The starting design is a 67-residue minibinder that lays its first helix against a putative hydrolase of the HAD superfamily from Nonomuraea.

Target sequence, possibly one domain of the protein: MTWIVFDYGNVISADADLWPLIGHTGLEPERFHEAYWRRRLDYDRGDLDSWEYWSHTLDRDVDDDEVERLVELDIAAWSTPNEGTLAILRELQERGTSVGLLSNAPASTADGWDRLPWIAAIERRFYSGRLGMVKPDLEIFEHVAAELGTKDIVFIDDRADNVEGANRAGLTGVLFTGADQLREHLSLM

Starting binder sequence: MLVPEKTVRQILIKLIEFFAQNGLEPSDQSPEVFERFYESNRKDFEGLDEEEIDEALEIVGERLLEL

A model of the two together, with the target as the first chain:
């Protein structure tokens, strides 16, 4: 049984809208982007909790109420769907194709996304922050294959290094460049 | 400058993300790093000619060092 496993960011989700976070912090946009990404992989992996991540990002202490707000804004920033990809997901599900998700995301963000109807409908969901592993490391792809009981997996990601990581694990990596390209690759047209 | 400020800022945001995701410090700038960046972000340079691309890369590289 072939699994189609999607990345979340810029594949299922549209481009992130980070402006509400920028507005909350009052940082210059370029400064915010530098701070946001600097420790993001550590946060994605689960090495930092939300207090540690946001304290580093803002270069100050943050209390519980502010962390809760920042986490909510961060979840929301990535919560706009790519409608073209959603249409593909629905077509695959209607055909009885097994569909999964594999995302580098902190556990707190994953909790928020799991409540989105189009995410909740995905049969198997894997998040780096819950696993303590990140793409493109071989370990996370091997974990997903073991959990699904097969290496017959088509993994779709917009980052070449993640696609290469899937290929190294014996999966079939597909670079995502847009929903039309993906439809053609999956022969859904 | 040849390249609009809005375009320069959009490219700078992509450069910041690229350096962070590849474990690069702002001082790790080299022609090879910029070639990798350009090839990974070609859409952000659409409509720019060779001189405009060179100018944009020079400007965003300088701004990255100032952050």
């Amino acid at each position: 049984m072939t699994w189609i496993v999607f990345d979340y960011g810029n594949v299922i989700s549209a481009d992130a809208d980070l402006w509400p976070l920028i507005g909350h912090t009052g940082l210059e946009p370029e400064r915010f982007h530098e701070a946001y990404w600097r420790r993001r992989l550590d946060y994605d992996r689960g090495d930092l909790d939300s207090w540690e991540y946001w304290s580093h990002t803002l270069d100050r202490d943050v209390d519980d109420d502010e962390v809760e707000r920042l986490v909510e804004l961060d979840i929301a920033a990535w919560s706009t769907p790519n409608e073209g990809t959603l249409a593909i997901l629905r077509e695959l599900q209607e055909r009885g194709t097994s569909v999964g998700l594999l995302s580098n995301a902190p556990a707190s963000t994953a909790d928020g996304w799991d409540r989105l109807p189009w995410i909740a409908a995905i049969e198997r969901r894997f998040y780096s922050g819950r696993l303590g592993m990140v793409k493109p490391d071989l370990e996370i792809f091997e974990h997903v294959a073991a959990e699904l009981g097969t290496k017959d997996i088509v993994f779709i990601d917009d980052r070449a290094d993640n696609v290469e990581g899937a290929n190294r694990a014996g999966l079939t990596g597909v670079l995502f460049t847009g929903a039309d390209q993906l439809r053609e690759h999956l022969s859904l047209m | 400058m040849l390249v609009p400020e809005k375009t320069v800022r959009q490219i700078l945001i992509k450069l910041i993300e690229f350096f962070a995701q590849n474990g690069l410090e702002p001082s790790d700038q080299s022609p090879e790093v910029f070639e990798r960046f350009y090839e990974s972000n070609r859409k952000d340079f659409e409509g720019l000619d060779e001189e405009e691309i060179d100018e944009a890369l020079e400007i965003v590289g300088e701004r990255l060092l100032e952050l």

Along binder helix 1, R9 forms a salt bridge with target E30, and L12 rests against the same residue. Binder I13 meets target H33, while binder I16 spans target E30, H33 and E34. Further along, binder E17 and A20 lie against target W37, and binder Q21 reaches R159 in a target loop. The binder's last residue, L67, touches target E30 and R31 and makes a backbone hydrogen bond to the latter.

All structures and outcomes here are computational predictions, judged at the interface, rather than measurements. Each step edits the baseline, meaning the best design so far, and is compared with it.

Problem: Would I13F together with K43R be a gain or a loss for binding to the target?

Solution: A large predicted gain. On helix 1, isoleucine touches only target H33, whereas the broader phenylalanine ring covers target W19, P29, E30 and H33, a patch whose rings plausibly suit an aromatic partner. On helix 2, lysine grazes target T177, and arginine just as lightly brushes target N10, F176 and T177. Elsewhere, binder K14 gains a salt bridge to target D15, binder D44 comes near that same negative charge, and binder L67 stops resting on target R31. This step cannot divide the credit, and both edits enter the baseline.

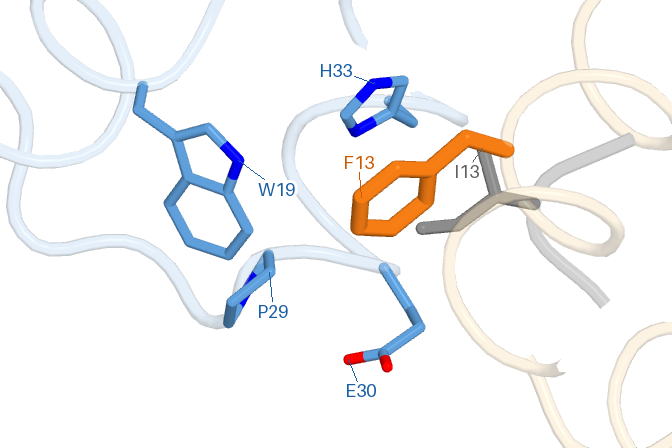
I13F beside target W19, P29, E30 and H33, with the old side chain gray, the new one orange and target residues blue. Dashes in these pictures mark polar contacts in a single prediction; the discussion ignores those that don't recur across predictions.

Problem: Would you expect E17D to stabilise or destabilise the complex?

Solution: The complex is predicted to be greatly destabilised, so E17 stays. Glutamate lies against target W37. Aspartate, one carbon shorter, keeps that contact and adds hydrogen bonds to target H33 and W37, while binder I16 picks up target E30. These contacts do not explain the loss. One possibility is that holding a carboxylate so close to the surface costs more in lost water than the bonds repay.

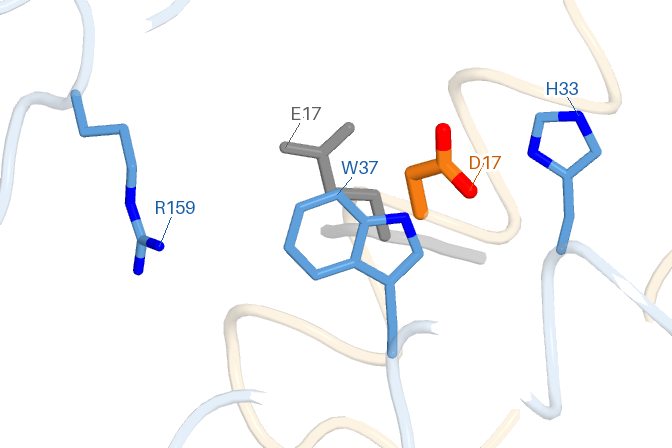
E17D with target H33, W37 and R159.

Problem: Tell me whether F13L affects how the binder binds the target.

Solution: It seems to: predicted binding weakens sharply. Leucine still meets target P29, E30 and H33 but gives up W19. New contacts elsewhere, binder I16 against target E30 and a salt bridge from binder R43 to target D15, do not compensate. Hydrophobic character alone appears insufficient here, and the ring's reach to the tryptophan probably matters. The baseline keeps F13.

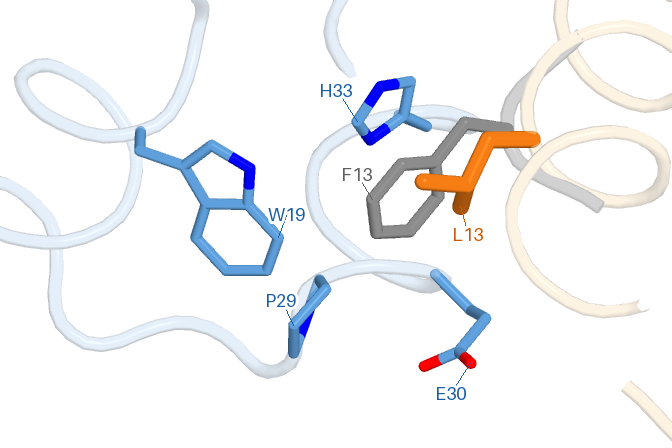
F13L with target W19, P29, E30 and H33.

Problem: In your view, is the variant with R9A and E17F a gain or a loss?

Solution: Seemingly a large loss in predicted binding, and neither edit is kept. The pair removes binder R9's salt bridge to target E30 and puts a bulky ring where glutamate meets target W37. The variant cannot be placed reliably on the target, so its contacts are unknown and neither edit can be singled out.

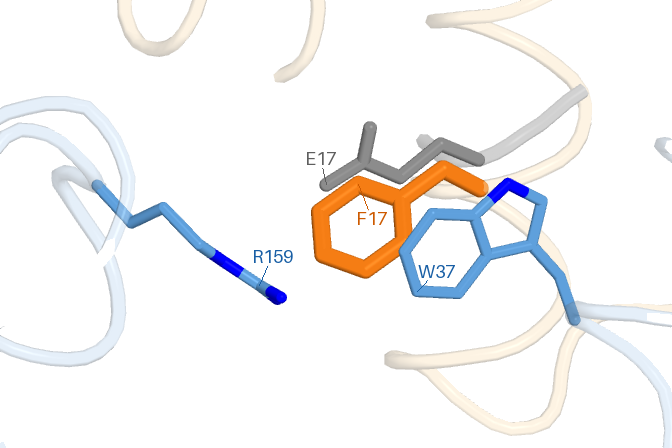
E17F with target W37 and R159.

Problem: What do E17D and A20N together do to the strength of the complex?

Solution: They are predicted to weaken it greatly, and the baseline stands. Binder E17 and A20 sit about one helical turn apart, both against target W37. With the replacements, no dependable arrangement of the complex emerges. E17D is already costly alone, so this says little about asparagine at position 20.

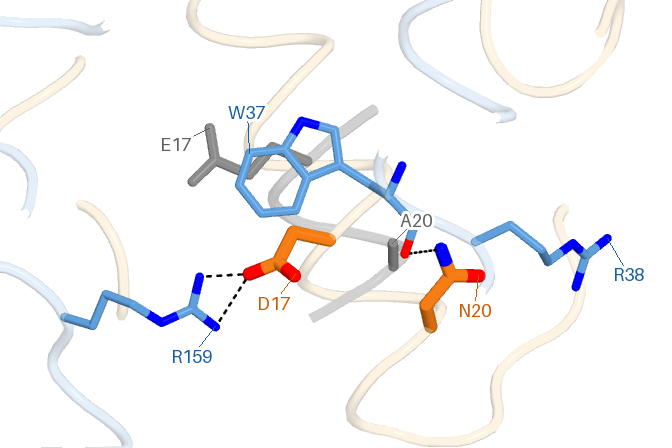
E17D and A20N with target W37, R38 and R159.

Problem: Quick check on Q21E: gain, loss, or wash?

Solution: A predicted loss, so Q21 remains. In the baseline, this helix 1 glutamine touches target W37 and R159 and hydrogen-bonds to the arginine. Glutamate forms a salt bridge with target R159 but leaves W37. A neutral amide may be the better neighbour for the tryptophan, and an added charge pair need not make up for lost packing.

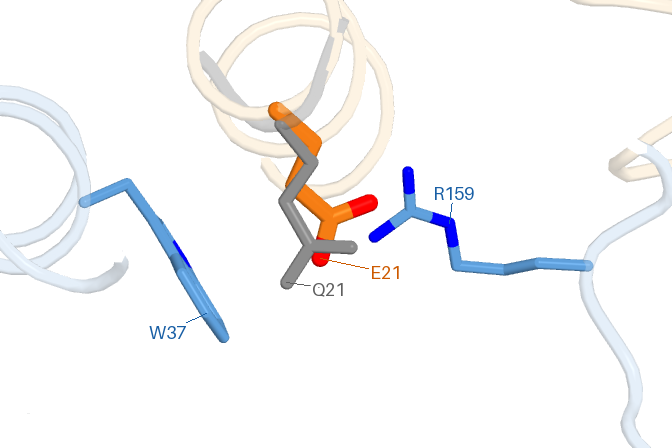
Q21E with target W37 and R159.

Problem: Would A20V be a gain or a loss for binding?

Solution: A predicted gain, and V20 joins the baseline. Alanine reaches only target W37, while valine's two extra methyl groups extend the contact to target E34 and R38, probably filling space between the helices. Binder I16 also settles against target E30, and binder R43 now rests on target T177 and hydrogen-bonds to the backbone of target N10.

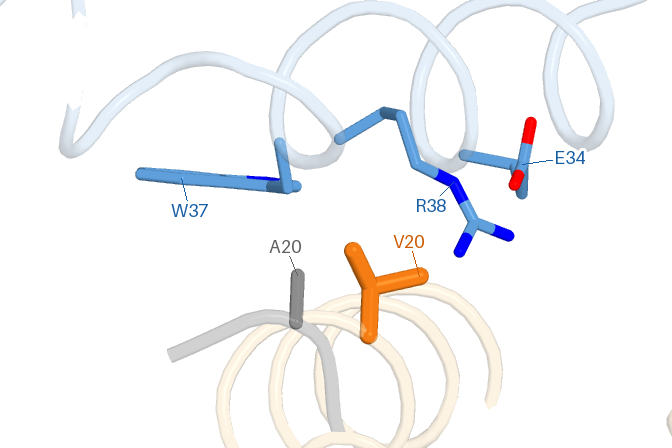
A20V with target E34, W37 and R38.

Problem: Would you expect S40N to stabilise or destabilise the complex?

Solution: Neither: computed stability stays about the same. On helix 2, serine only grazes target D158. The longer asparagine lies against target A160 and hydrogen-bonds to its backbone, perhaps merely replacing a bond to water. The baseline retains S40.

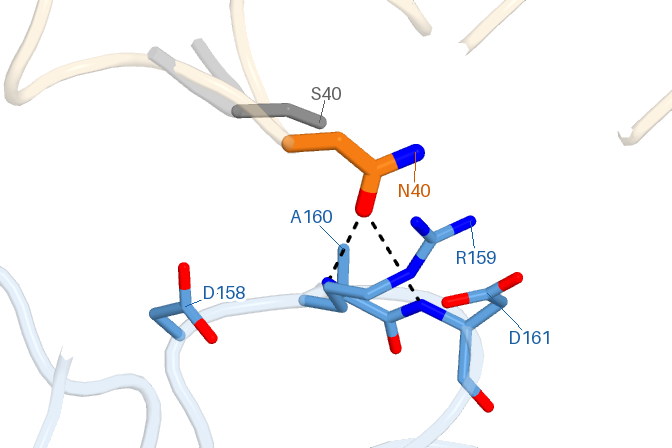
S40N with target D158, R159, A160 and D161.

Problem: Tell me whether F13I combined with V20G affects binding.

Solution: It seems to: modelled binding is far weaker, and both edits are dropped. Isoleucine retains only target H33 out of the phenylalanine's patch. Glycine trades valine's packing for faint contact with target W37 and L41, and it also tends to loosen helices. The binder shifts, with its I16, Q21 and R36 finding target W37, R159 and D161 respectively, while the links from binder K14, I16 and R43 to target D15, E30 and N10 disappear. Reduced packing at both edited sites is a plausible cause, though their shares are unknown.

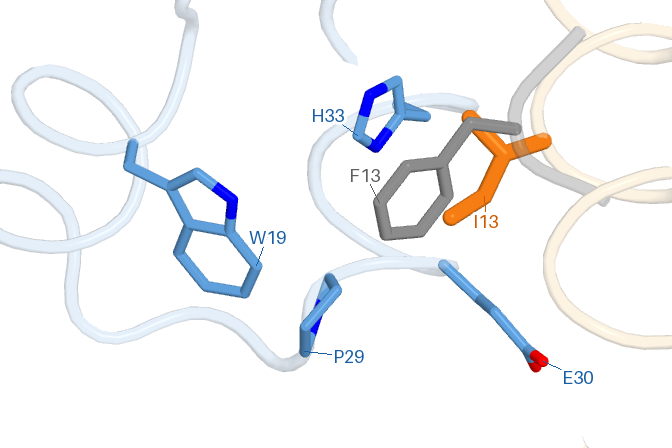
F13I with target W19, P29, E30 and H33.

Problem: What does E17R do to the strength of the complex?

Solution: It is predicted to strengthen it, and R17 is carried forward. Both side chains lie against target W37, but arginine's long chain and flat, positive tip may suit the aromatic ring better. The gain comes even though this puts a like charge near target R159. Binder R43 also adds a hydrogen bond to target N10, which could contribute.

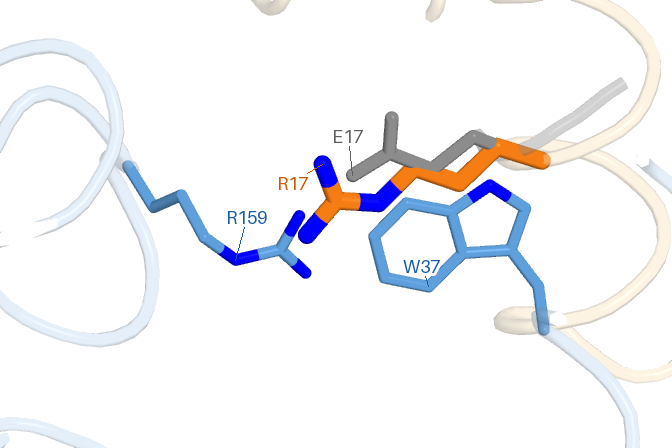
E17R with target W37 and R159.

Problem: Quick check on Q21N: gain, loss, or wash?

Solution: A large predicted loss, leaving the baseline unchanged. Glutamine rests on target W37, and asparagine offers the same amide on a shorter stem. Reach may therefore matter, but the variant has no trustworthy placement from which to confirm this.

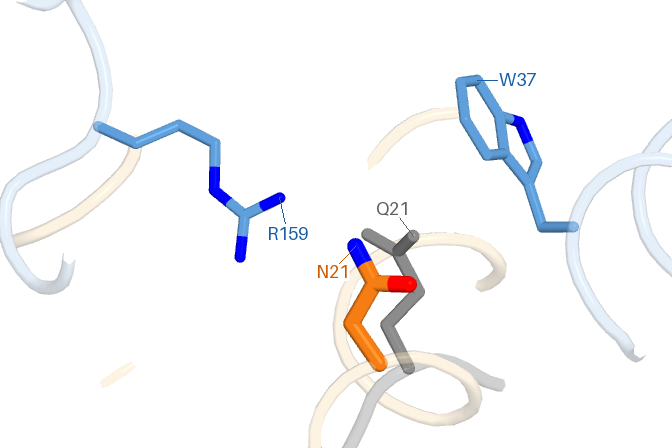
Q21N with target W37 and R159.

Problem: Would E46A be a gain or a loss for binding?

Solution: Neither one, by prediction. This binder loop glutamate only skims target T177, and alanine makes no lasting contact, so there appears to be little to lose. E46 stays.

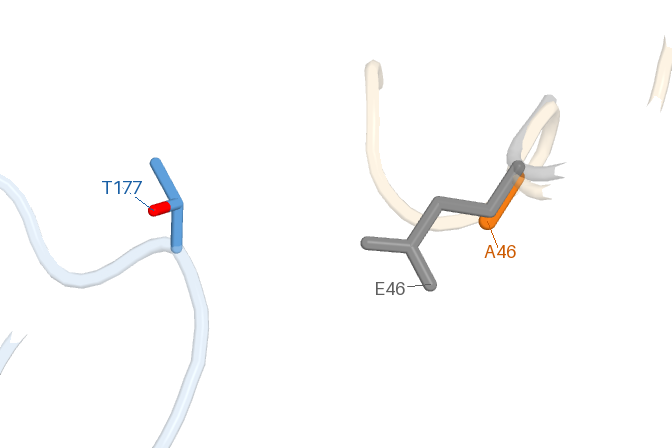
E46A with target T177.

Problem: Would you expect R17D to stabilise or destabilise the complex?

Solution: The complex is expected to be destabilised, so R17 is retained. Aspartate removes the positive charge near target R159, and it both touches and hydrogen-bonds to target H33 and W37. However, binder R9 loses target W19, and binder R43 loses its hydrogen bonds to target N10. Aspartate has now fared worse than both glutamate and arginine, suggesting that a longer side chain along the tryptophan is worth more than these local hydrogen bonds.

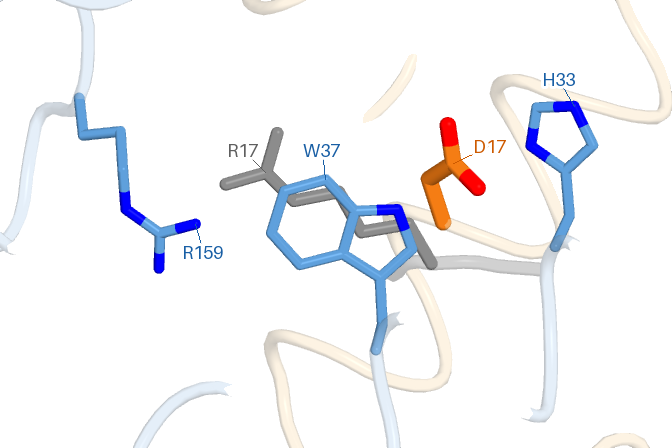
R17D with target H33, W37 and R159.

Problem: Tell me whether F13H together with R17F affects binding.

Solution: It seems to: computed binding weakens greatly, and neither edit is adopted. Histidine keeps target W19, E30 and H33, hydrogen-bonding to the last two, but loses P29. Phenylalanine at 17 keeps target W37 and lies against R159 without arginine's like charge. Binder R9 gains a salt bridge to target E28 but leaves W19, while binder V20 and Q21 lose target E34 and W37 respectively. Thinner packing along helix 1 may be responsible, and either edit could cause it.

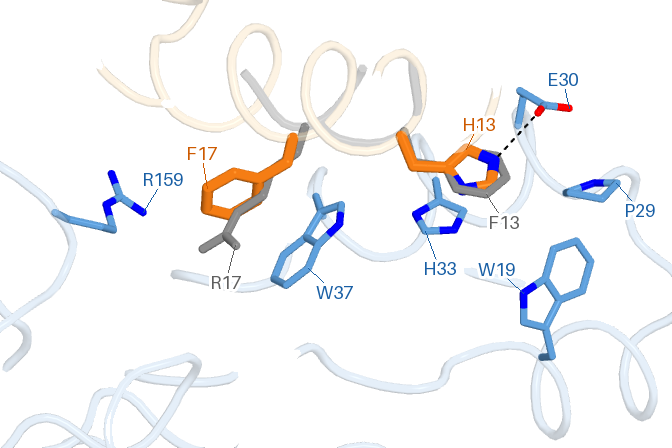
F13H and R17F with target W19, P29, E30, H33, W37 and R159.

Problem: In your view, is the E46D variant a gain or a loss?

Solution: Seemingly neither; the prediction is a wash. Shortening this loop side chain removes its glancing contact with target T177. As with alanine, the result suggests that position 46 contributes little, and the baseline is unchanged.

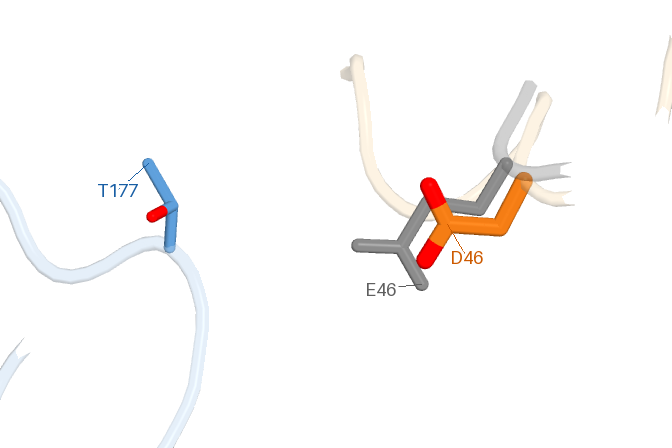
E46D with target T177.

Problem: What does R43E do to the strength of the complex?

Solution: It weakens the modelled complex and is set aside. From helix 2, binder R43 hydrogen-bonds to the backbone and side chain of target N10, forms a salt bridge with target D158, and rests on target F176 and T177. Glutamate holds none of these, and binder Q21 also loses target W37. A carboxylate cannot donate hydrogen bonds as arginine does, and target D158 probably repels it.

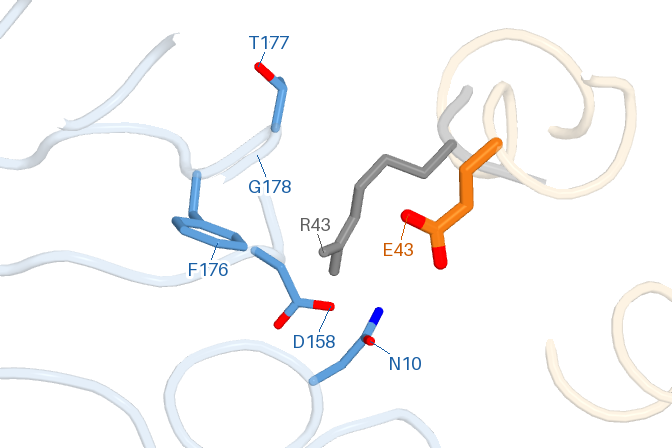
R43E with target N10, D158, F176, T177 and G178.

Problem: Quick check on R43Q: gain, loss, or wash?

Solution: A predicted wash, so R43 stays. Glutamine gives up the salt bridge to target D158 and the bond to the target N10 side chain, but preserves the N10 backbone bond and the packing against target F176 and T177. Elsewhere, binder S40 bonds to the backbone of target A160, binder R42 meets target T177, and binder R9 leaves target W19. Positive charge at 43 thus looks dispensable, although the new contacts may be compensating.

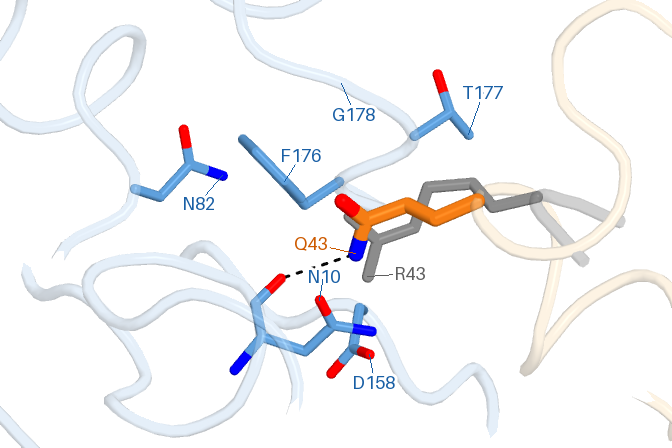
R43Q with target N10, N82, D158, F176, T177 and G178.

Problem: Would R9F be a gain or a loss for binding?

Solution: A predicted loss, and R9 is kept. Early in helix 1, arginine both lies against target W19 and pairs with target E30. Phenylalanine merely brushes that glutamate, and a new salt bridge to it from binder R63 does not make up the difference. The site seems to prefer a flexible, positive side chain to a rigid ring.

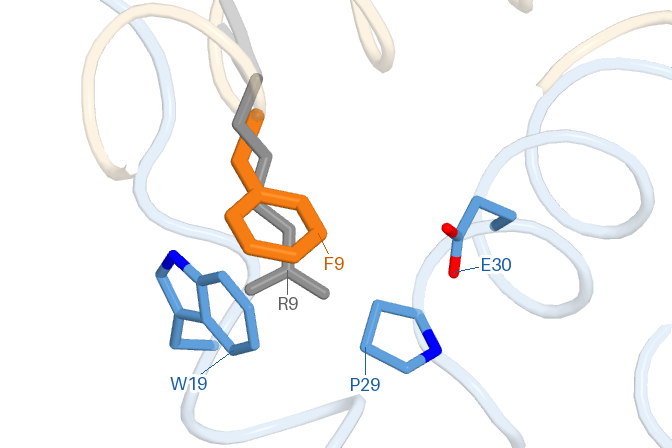
R9F with target W19, P29 and E30.

The best design overall carries I13F, E17R, A20V and K43R. It is predicted to bind far better than the starting design, and its interface is modelled with confidence.

Final binder sequence: MLVPEKTVRQILFKLIRFFVQNGLEPSDQSPEVFERFYESNRRDFEGLDEEEIDEALEIVGERLLEL

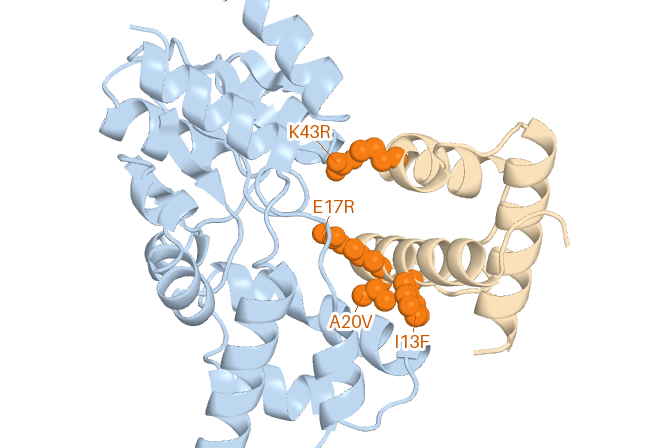
The whole final complex, with the target pale blue, the binder pale orange and side chains that differ from the start as orange spheres.

The predictions favor a binder whose first helix covers target W19 and the helical surface from P29 to R38. On the binder, they favor phenylalanine at 13 to span target W19, P29, E30 and H33, and arginine at 9 to pair with target E30. Around target W37, they favor a long arginine at 17, a compact, branched valine at 20 and a neutral glutamine at 21. Binder L12, I16 and L67 add packing, and binder K14 pairs with target D15, though none of these is tested by an edit.

On helix 2, arginine or glutamine at 43 serves about equally, each bonding to the backbone of target N10 and resting on target F176 and T177. Binder positions 40 and 46 appear indifferent to the edits tried. The predictions disfavor leucine at 13, aspartate at 17, glutamate or asparagine at 21, glutamate at 43 and phenylalanine at 9. Above all, they favor preserving the packing around the target's W19 and W37 over trading it for an extra hydrogen bond or salt bridge.